Designing a minibinder against a Bacillaceae glutaredoxin family protein

The target is a glutaredoxin family protein from Bacillaceae.

Target sequence: MKPTITVFINPKCGPCLRLKEWLKKNDIHFIEKDIVNDEKVAKEFSEAGGQYTPTTLIEFGEEKHRVIGANVAKLERILEVTQV

Starting binder sequence: DLEFNFFFDGKRYKAFFMKIKGRPILLSATADDEDLDPVELVRVMMRAKRFFSRRQRRQLRDFFGPGQFENFLRDALQ

Co-folded model of the target and the binder:
Amino acid sequence: MKPTITVFINPKCGPCLRLKEWLKKNDIHFIEKDIVNDEKVAKEFSEAGGQYTPTTLIEFGEEKHRVIGANVAKLERILEVTQV
Amino acid sequence: DLEFNFFFDGKRYKAFFMKIKGRPILLSATADDEDLDPVELVRVMMRAKRFFSRRQRRQLRDFFGPGQFENFLRDALQ
């Protein structure tokens, strides 16, 4: 079972760009959702209580984790315990 | 949309907020024109808010609603 990783971003967000670069560099598959240019994504983000970009959601079975900002250290810890 | 500017501890900060379905969202921030993570901006604002001018406090009240700026900051640090 592999985690589902979703990153909520906006196109003019420096930390968002750094986070995406880190994910790609580490061959981590993720779904990118743009809260500015996609009304359905914006509604999804708002209903989930999102208030900041980037925000990363990690789903693994019944576990859900939320990481605010480009906190790659926290991402690594969460992914280490949910993968393999 | 709100562009909020303030000076604190030797640096010039800029934060961009928008509303999605009536909810304030922090889109981006800079410190001396360098990109700043949203959590770091919130930490700075928690320290800086007691020094905000009357005009700055009004900007935040008008955008966030009475007392809601404080709630917005606390929610980021939970």

Every structure here, and every gain, loss or tie, is a computational estimate and not a measurement.

1. The first design puts alanine in place of the binder's Ser28, a third-strand residue that grazes the target's Lys12. The modelled interface deteriorates, and the starting sequence remains the baseline. Alanine grazes Lys12 just as serine does, so the contacts do not explain the loss.

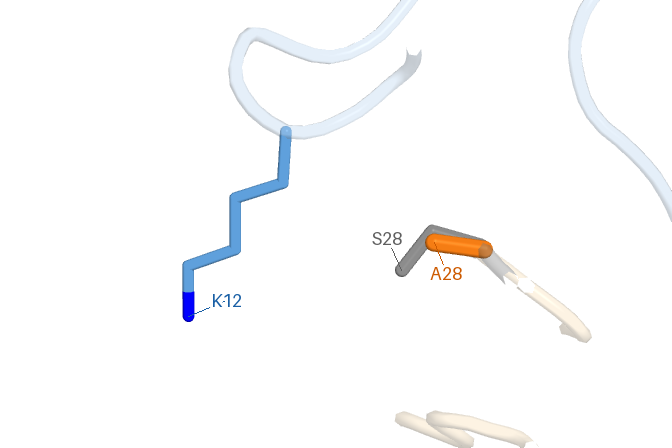
Alanine in place of Ser28 near the target's Lys12, with the old side chain gray, the new one orange and target residues blue, as in every close-up. Dashes in these pictures mark polar contacts in a single prediction; the discussion ignores those that don't recur across predictions.

2. Next come phenylalanine in place of Leu26 and valine in place of Leu27, on the same binder strand. Leu26 makes backbone-to-backbone hydrogen bonds with the target's Gln51 and Thr53 and lies against its Tyr52. Leu27 touches the target's Asn10, and its backbone bonds to Asn10 and Thr53. Computed binding goes down, so neither change is kept. Phe26 loses the Thr53 bond, and the shorter Val27 keeps its hydrogen bonds but no longer nestles against Asn10. Either could be responsible.

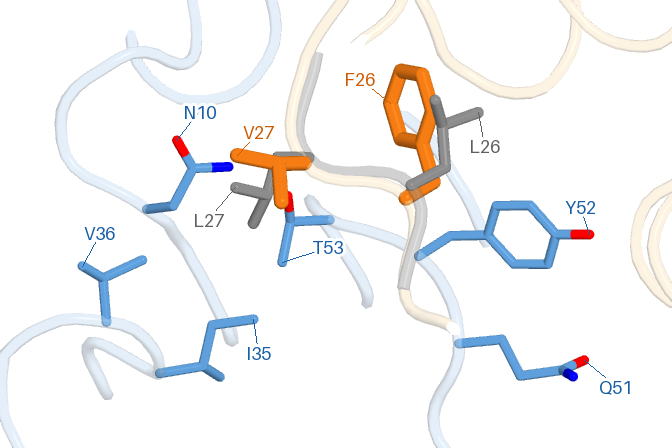
Phenylalanine in place of Leu26 and valine in place of Leu27, with the target's Asn10, Gln51, Tyr52 and Thr53.

3. Leucine goes in place of the binder's Arg23, which leans from the third strand onto the target's Ser46, and serine in place of Ala76, which sits against the target's Tyr52 from the third helix and hydrogen-bonds to it through the backbone. The modelled interface deteriorates sharply, and both are dropped. The binder no longer has a reliable placement, so there are no new contacts to read, and the two effects cannot be separated.

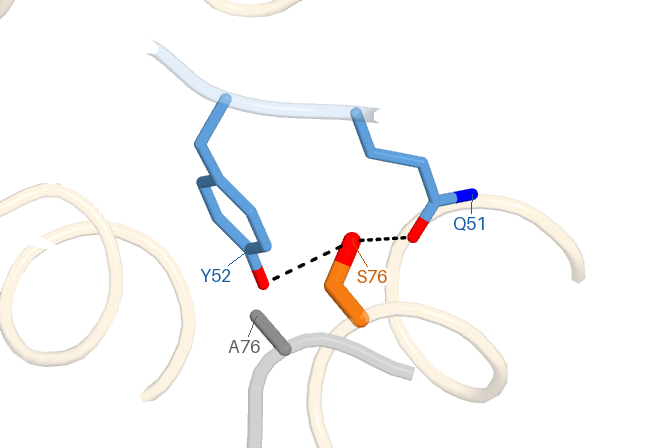
Serine in place of Ala76, with the target's Gln51 and Tyr52.

4. This design has leucine in place of Arg61 and methionine in place of Phe72. Arg61, in the binder's second helix, has no lasting contact with the target; Phe72, in the third, rests on the target's Gln51 and Tyr52, with a backbone hydrogen bond to the latter. The modelled interface improves, and this becomes the baseline. Met72 preserves those contacts, and Leu61 stays clear of the target. The binder's Arg23 now reaches the target's Gly49 and the binder's Val42 meets Tyr52, although Ala76 loses its hydrogen bond. Flexible methionine may let the helices settle around Tyr52, but neither change is tested alone.

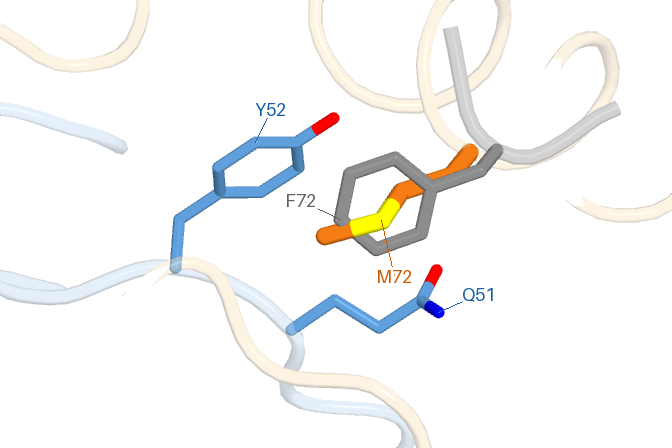
Methionine in place of Phe72, with the target's Gln51 and Tyr52.

5. Alanine is tried in place of the binder's Pro24, whose backbone hydrogen-bonds to the target's Gln51 from the third strand. Computed binding holds about level, and the baseline keeps proline. Ala24 makes the same bond, which suggests that the main chain matters more here than the ring.

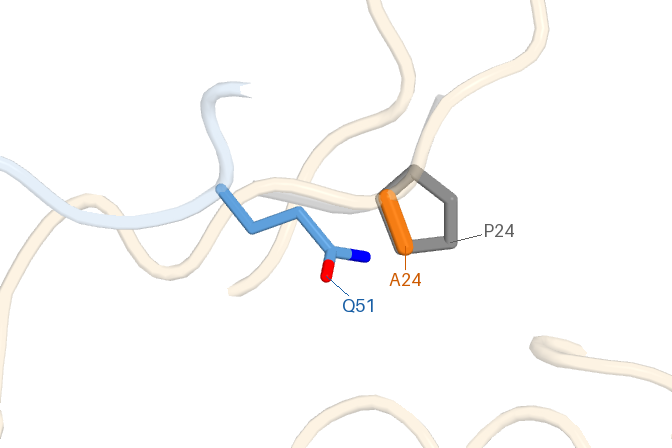
Alanine in place of Pro24, with the target's Gln51.

6. In the binder's third helix, tyrosine goes in place of Leu73, which only brushes the target's Tyr52. Computed binding goes down steeply, and leucine stays. Tyr73 gets no better hold on Tyr52, while the binder's Pro38 loses touch with the target's Pro15. Perhaps the leucine supports the binder's own helix packing, which a larger, more polar ring disturbs.

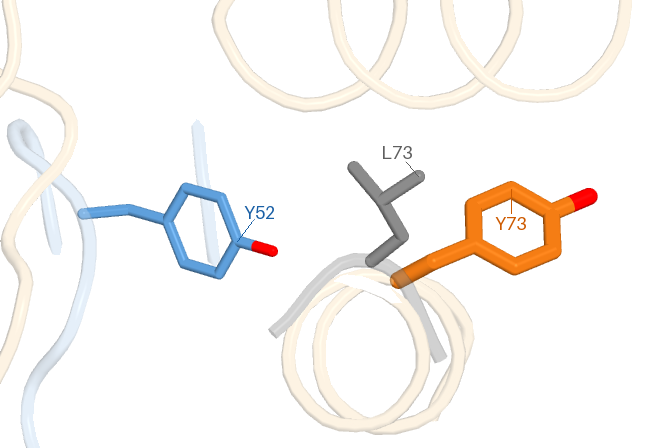
Tyrosine in place of Leu73, with the target's Tyr52.

7. Here the change is leucine in place of Asp35, a binder loop residue lying against the target's Gly14. The modelled interface deteriorates badly, and the change is discarded. No dependable binding arrangement emerges. Gly14 lies at the start of a target helix, where exposed backbone amides tend to welcome a carboxylate, and leucine may forfeit that attraction.

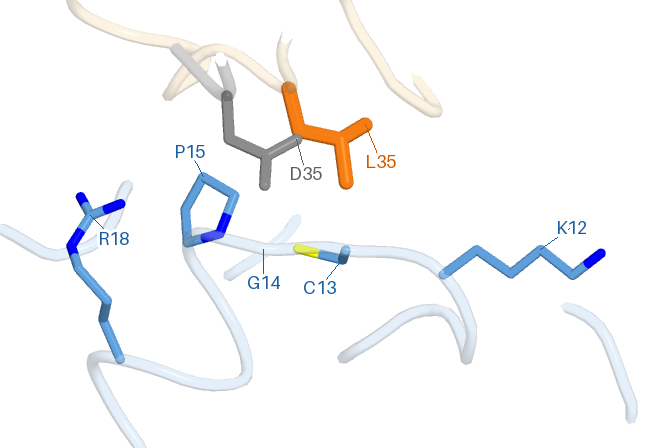
Leucine in place of Asp35, with the target's Lys12, Cys13, Gly14, Pro15 and Arg18.

8. Methionine goes in place of Pro38, in the binder's first helix, where the ring sits among the target's Pro15, Tyr52, Pro54 and Gly69. There is a large drop in computed binding, and the baseline stands. The binder's position becomes uncertain. A compact, rigid proline probably both fits this spot and shapes the start of its helix, and a long, flexible chain would do neither.

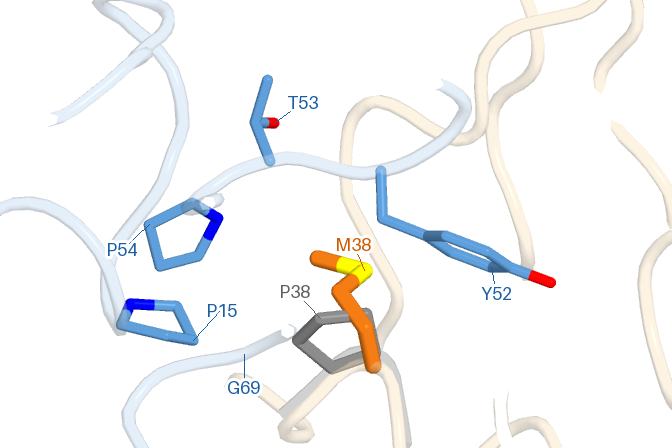
Methionine in place of Pro38, with the target's Pro15, Tyr52, Thr53, Pro54 and Gly69.

9. One position along, the binder takes phenylalanine in place of Val39, which rests against the target's Ile68. Computed binding goes down, so valine is retained. Despite its size, Phe39 only skims Ile68, and the binder's Arg23 comes away from the target's Gln51. The ring seems to fit this surface less well than a small branched side chain.

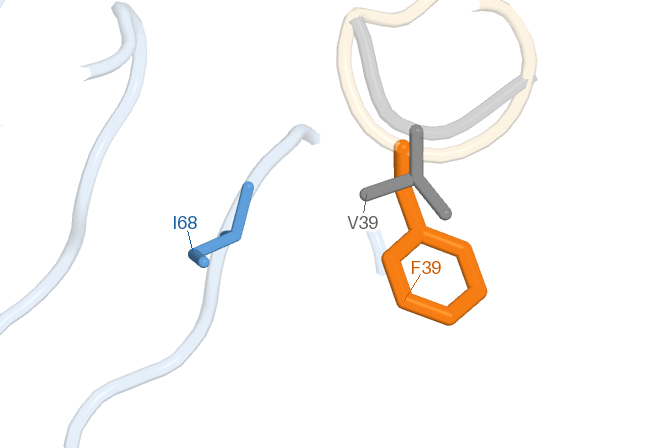
Phenylalanine in place of Val39, with the target's Ile68.

10. Back on the binder's third strand, valine goes in place of Ile25, which touches the target's Phe45 and Gln51. Computed binding goes up, and Val25 joins the baseline. Valine keeps both partners, and the binder's Lys21 gains contact with the target's Ala42. Removing one carbon while keeping the strand-friendly branching may let the neighbouring loop sit closer.

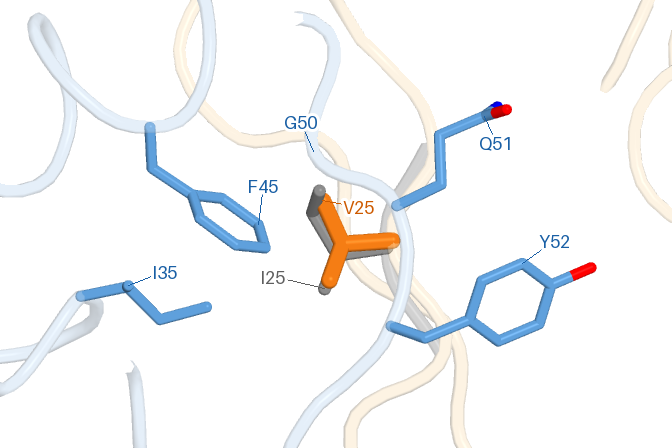
Valine in place of Ile25, with the target's Ile35, Phe45, Gly50, Gln51 and Tyr52.

11. This design puts lysine in place of the binder's Pro38, the residue cradled by the target's Pro15, Tyr52, Pro54 and Gly69. The modelled interface deteriorates severely, and proline remains. As with methionine, no convincing complex forms. Lysine presumably shares the problem of length and flexibility, and also brings a charge into largely nonpolar surroundings.

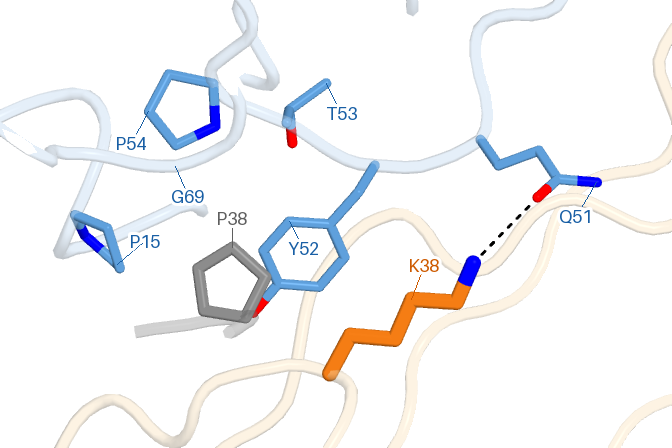
Lysine in place of Pro38, with the target's Pro15, Tyr52, Pro54 and Gly69.

12. The binder now gets isoleucine in place of Val25, next to the target's Phe45 and Gln51, and arginine in place of Val39, next to the target's Ile68. Computed binding goes down a long way, and both valines stay. The new residues keep the same partners, and hydrogen bonds appear to the target's Ser46 and Thr53. However, the binder's Lys21 loses its salt bridge to the target's Glu39 and its contact with Ala42. Restoring isoleucine undoes an earlier gain, and a charge beside Ile68 may add to the cost, though arginine is not tested alone.

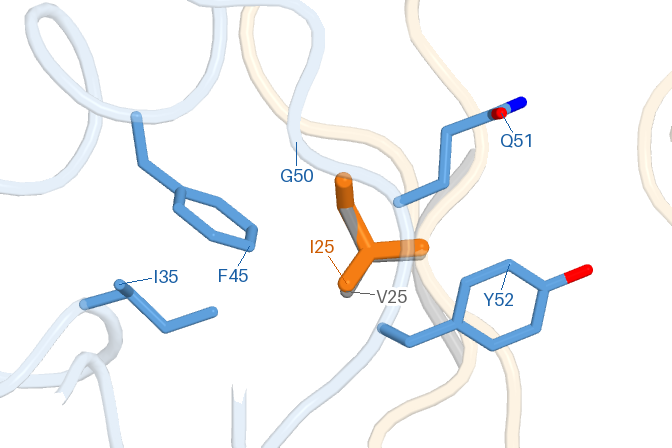
Isoleucine in place of Val25, with the target's Ile35, Phe45, Gly50, Gln51 and Tyr52.

13. Glutamate goes in place of the binder's Leu26, which in this baseline pairs its backbone with the target's Gln51 and lies along Tyr52. The modelled interface is essentially unchanged in quality, and leucine is kept. Glu26 holds both contacts and adds backbone bonding to the target's Thr53. The position seems to work mainly through its main chain, with glutamate's methylenes standing in for leucine against the ring.

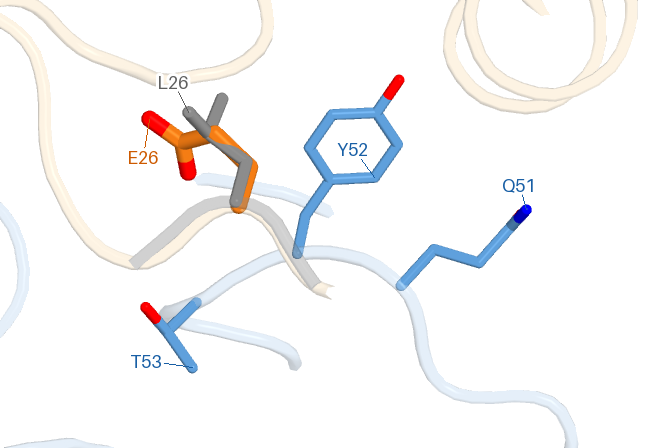
Glutamate in place of Leu26, with the target's Gln51, Tyr52 and Thr53.

14. In the loop before the binder's first helix, tyrosine goes in place of Asp37, which touches the target's Gly69 and hydrogen-bonds to the backbone of its Ala70. Computed binding goes down drastically, and the change is set aside. The binder cannot be placed with any assurance. A short carboxylate suits an exposed backbone amide, and tyrosine is probably too bulky to reproduce that geometry.

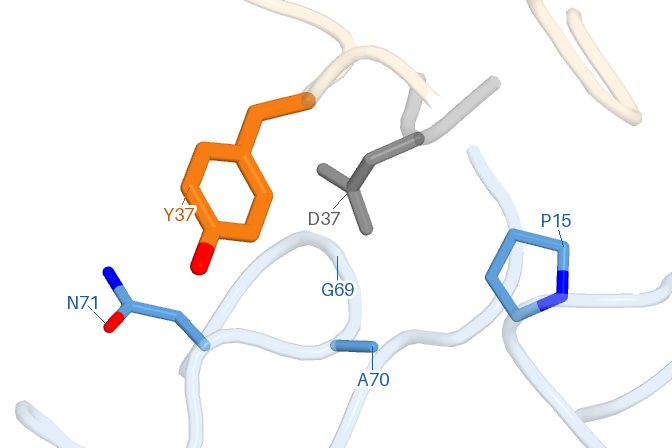
Tyrosine in place of Asp37, with the target's Pro15, Gly69, Ala70 and Asn71.

15. This design combines aspartate in place of Phe16, on the binder's second strand, with lysine in place of Leu73, in its third helix. The old residues make only glancing contact with the target's Lys12 and Tyr52, respectively. The modelled interface deteriorates greatly, so neither change goes forward. Asp16 has no stable target partner, and Lys73 still only brushes Tyr52. The binder's Asp35 and Asp75 gain contacts with the target's Pro15 and Tyr52, but its Pro38 slips off the target's Pro54. Either new charge could unsettle the binder's hydrophobic interior.

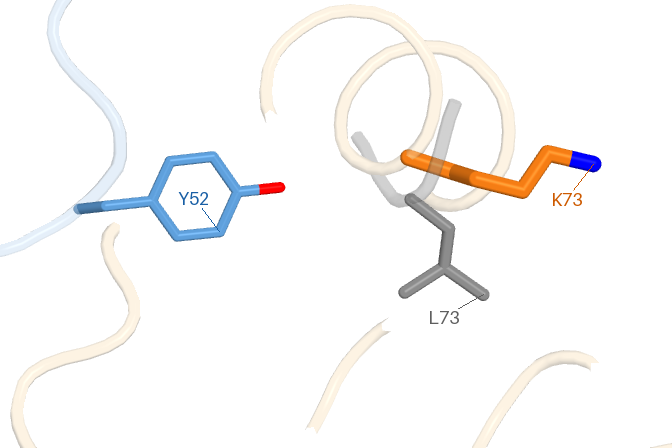
Lysine in place of Leu73, with the target's Tyr52.

16. Tyrosine in place of the binder's Leu27 comes with valine in place of its Pro38. Leu27 touches the target's Asn10 and Val36, with backbone bonds to Asn10 and Thr53; Pro38 sits among the target's Pro15, Tyr52, Pro54 and Gly69. Computed binding goes down heavily, leaving the baseline as it is. Tyr27 reaches the target's Lys12 but gives up Val36 and the Asn10 hydrogen bond, while Val38 makes only faint contacts. Some new contacts form elsewhere, but the binder's Val42 leaves Tyr52 and its Met72 leaves the target's Gln51. Losing proline is a likely contributor, given the other changes at that position, though tyrosine may also hurt.

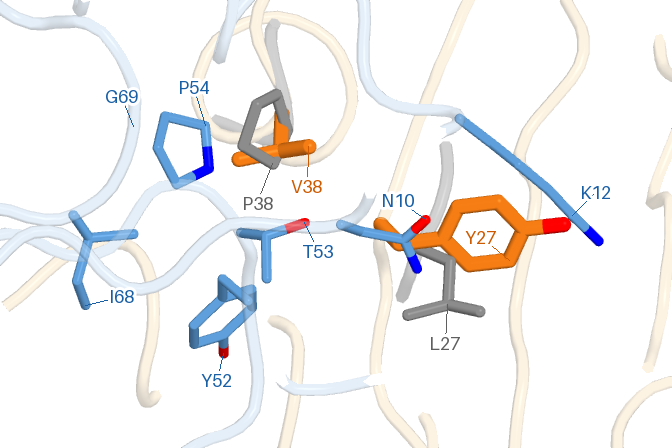
Tyrosine in place of Leu27 and valine in place of Pro38, with the target's Asn10, Lys12, Tyr52, Pro54 and Gly69.

17. Glutamate goes in place of the binder's Ser28, the strand residue that grazes the target's Lys12. The modelled interface improves, making this the baseline. Yet Glu28 has no persistent target contact, and the binder's Leu27 loses its bond to the target's Thr53, so the contacts do not account for the gain. A longer-range attraction to Lys12 is possible, and a preference for polarity would fit the result with alanine.

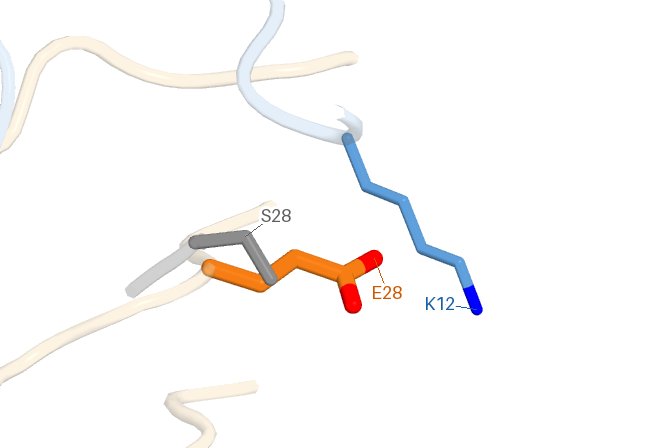
Glutamate in place of Ser28, with the target's Lys12.

18. This design has alanine in place of the binder's Lys21 and asparagine in place of its Asp75. From its loop, Lys21 forms a salt bridge with the target's Glu39 and touches Ala42, Lys43 and Ser46; Asp75, in the third helix, skims the target's Gln51 and Ile68. Computed binding stays about the same, and neither change is adopted. Ala21 loses the salt bridge but keeps Ala42 and bonds through its backbone to Ser46. Asn75 hydrogen-bonds to Gln51, while the binder's Pro24 loses its bond to that residue. The gains and losses may simply cancel.

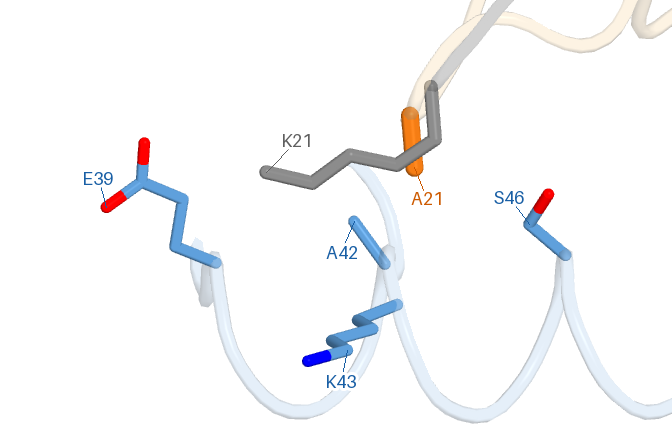
Alanine in place of Lys21, with the target's Glu39, Ala42, Lys43 and Ser46.

The best design is design 17, which carries valine in place of Ile25, glutamate in place of Ser28, leucine in place of Arg61 and methionine in place of Phe72. Its computed binding is far above that of the starting sequence, and its interface is predicted with confidence.

Final binder sequence: DLEFNFFFDGKRYKAFFMKIKGRPVLLEATADDEDLDPVELVRVMMRAKRFFSRRQRRQLLDFFGPGQFENMLRDALQ

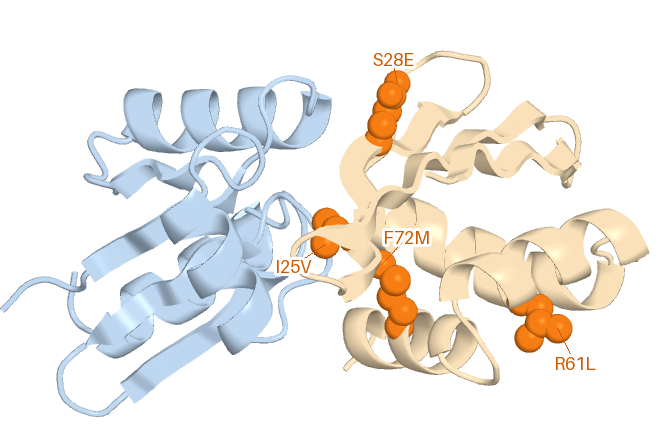
The whole final complex, with the target pale blue, the binder pale orange and the side chains that differ from the start as orange spheres.

For this target, the predictions favor a binder strand running along the target's Gln51 and Tyr52, held by backbone hydrogen bonds from binder positions 24 and 26 to Gln51 and from 27 to the target's Asn10. Alanine is tolerated at 24 and glutamate at 26. Valine is preferred over isoleucine at 25, facing the target's Phe45, and glutamate over serine or alanine at 28. Leucine is the safest choice at 27, although its alternatives appear only in paired changes.

The predictions are most demanding at the binder's first helix and the loop before it. They favor aspartate at 35 beside the target's Gly14, aspartate at 37 against the backbone of the target's Ala70, proline at 38 among the target's Pro15, Tyr52, Pro54 and Gly69, and a small hydrophobic valine at 39 on the target's Ile68. The binder's Val42, Met72 and Ala76 complete a nonpolar surround for Tyr52, with methionine supported only in combination with Leu61. On the other flank, the binder's Ile20, Lys21 and Arg23 cover the target helix around Ala42 and Ser46, where the Lys21 salt bridge may be dispensable.

The changes to avoid, by these predictions, are replacing Pro38, trading either loop aspartate for a large uncharged residue, enlarging Val39, and putting polar or charged groups at Leu73, which hardly meets the target but probably helps hold the binder in shape.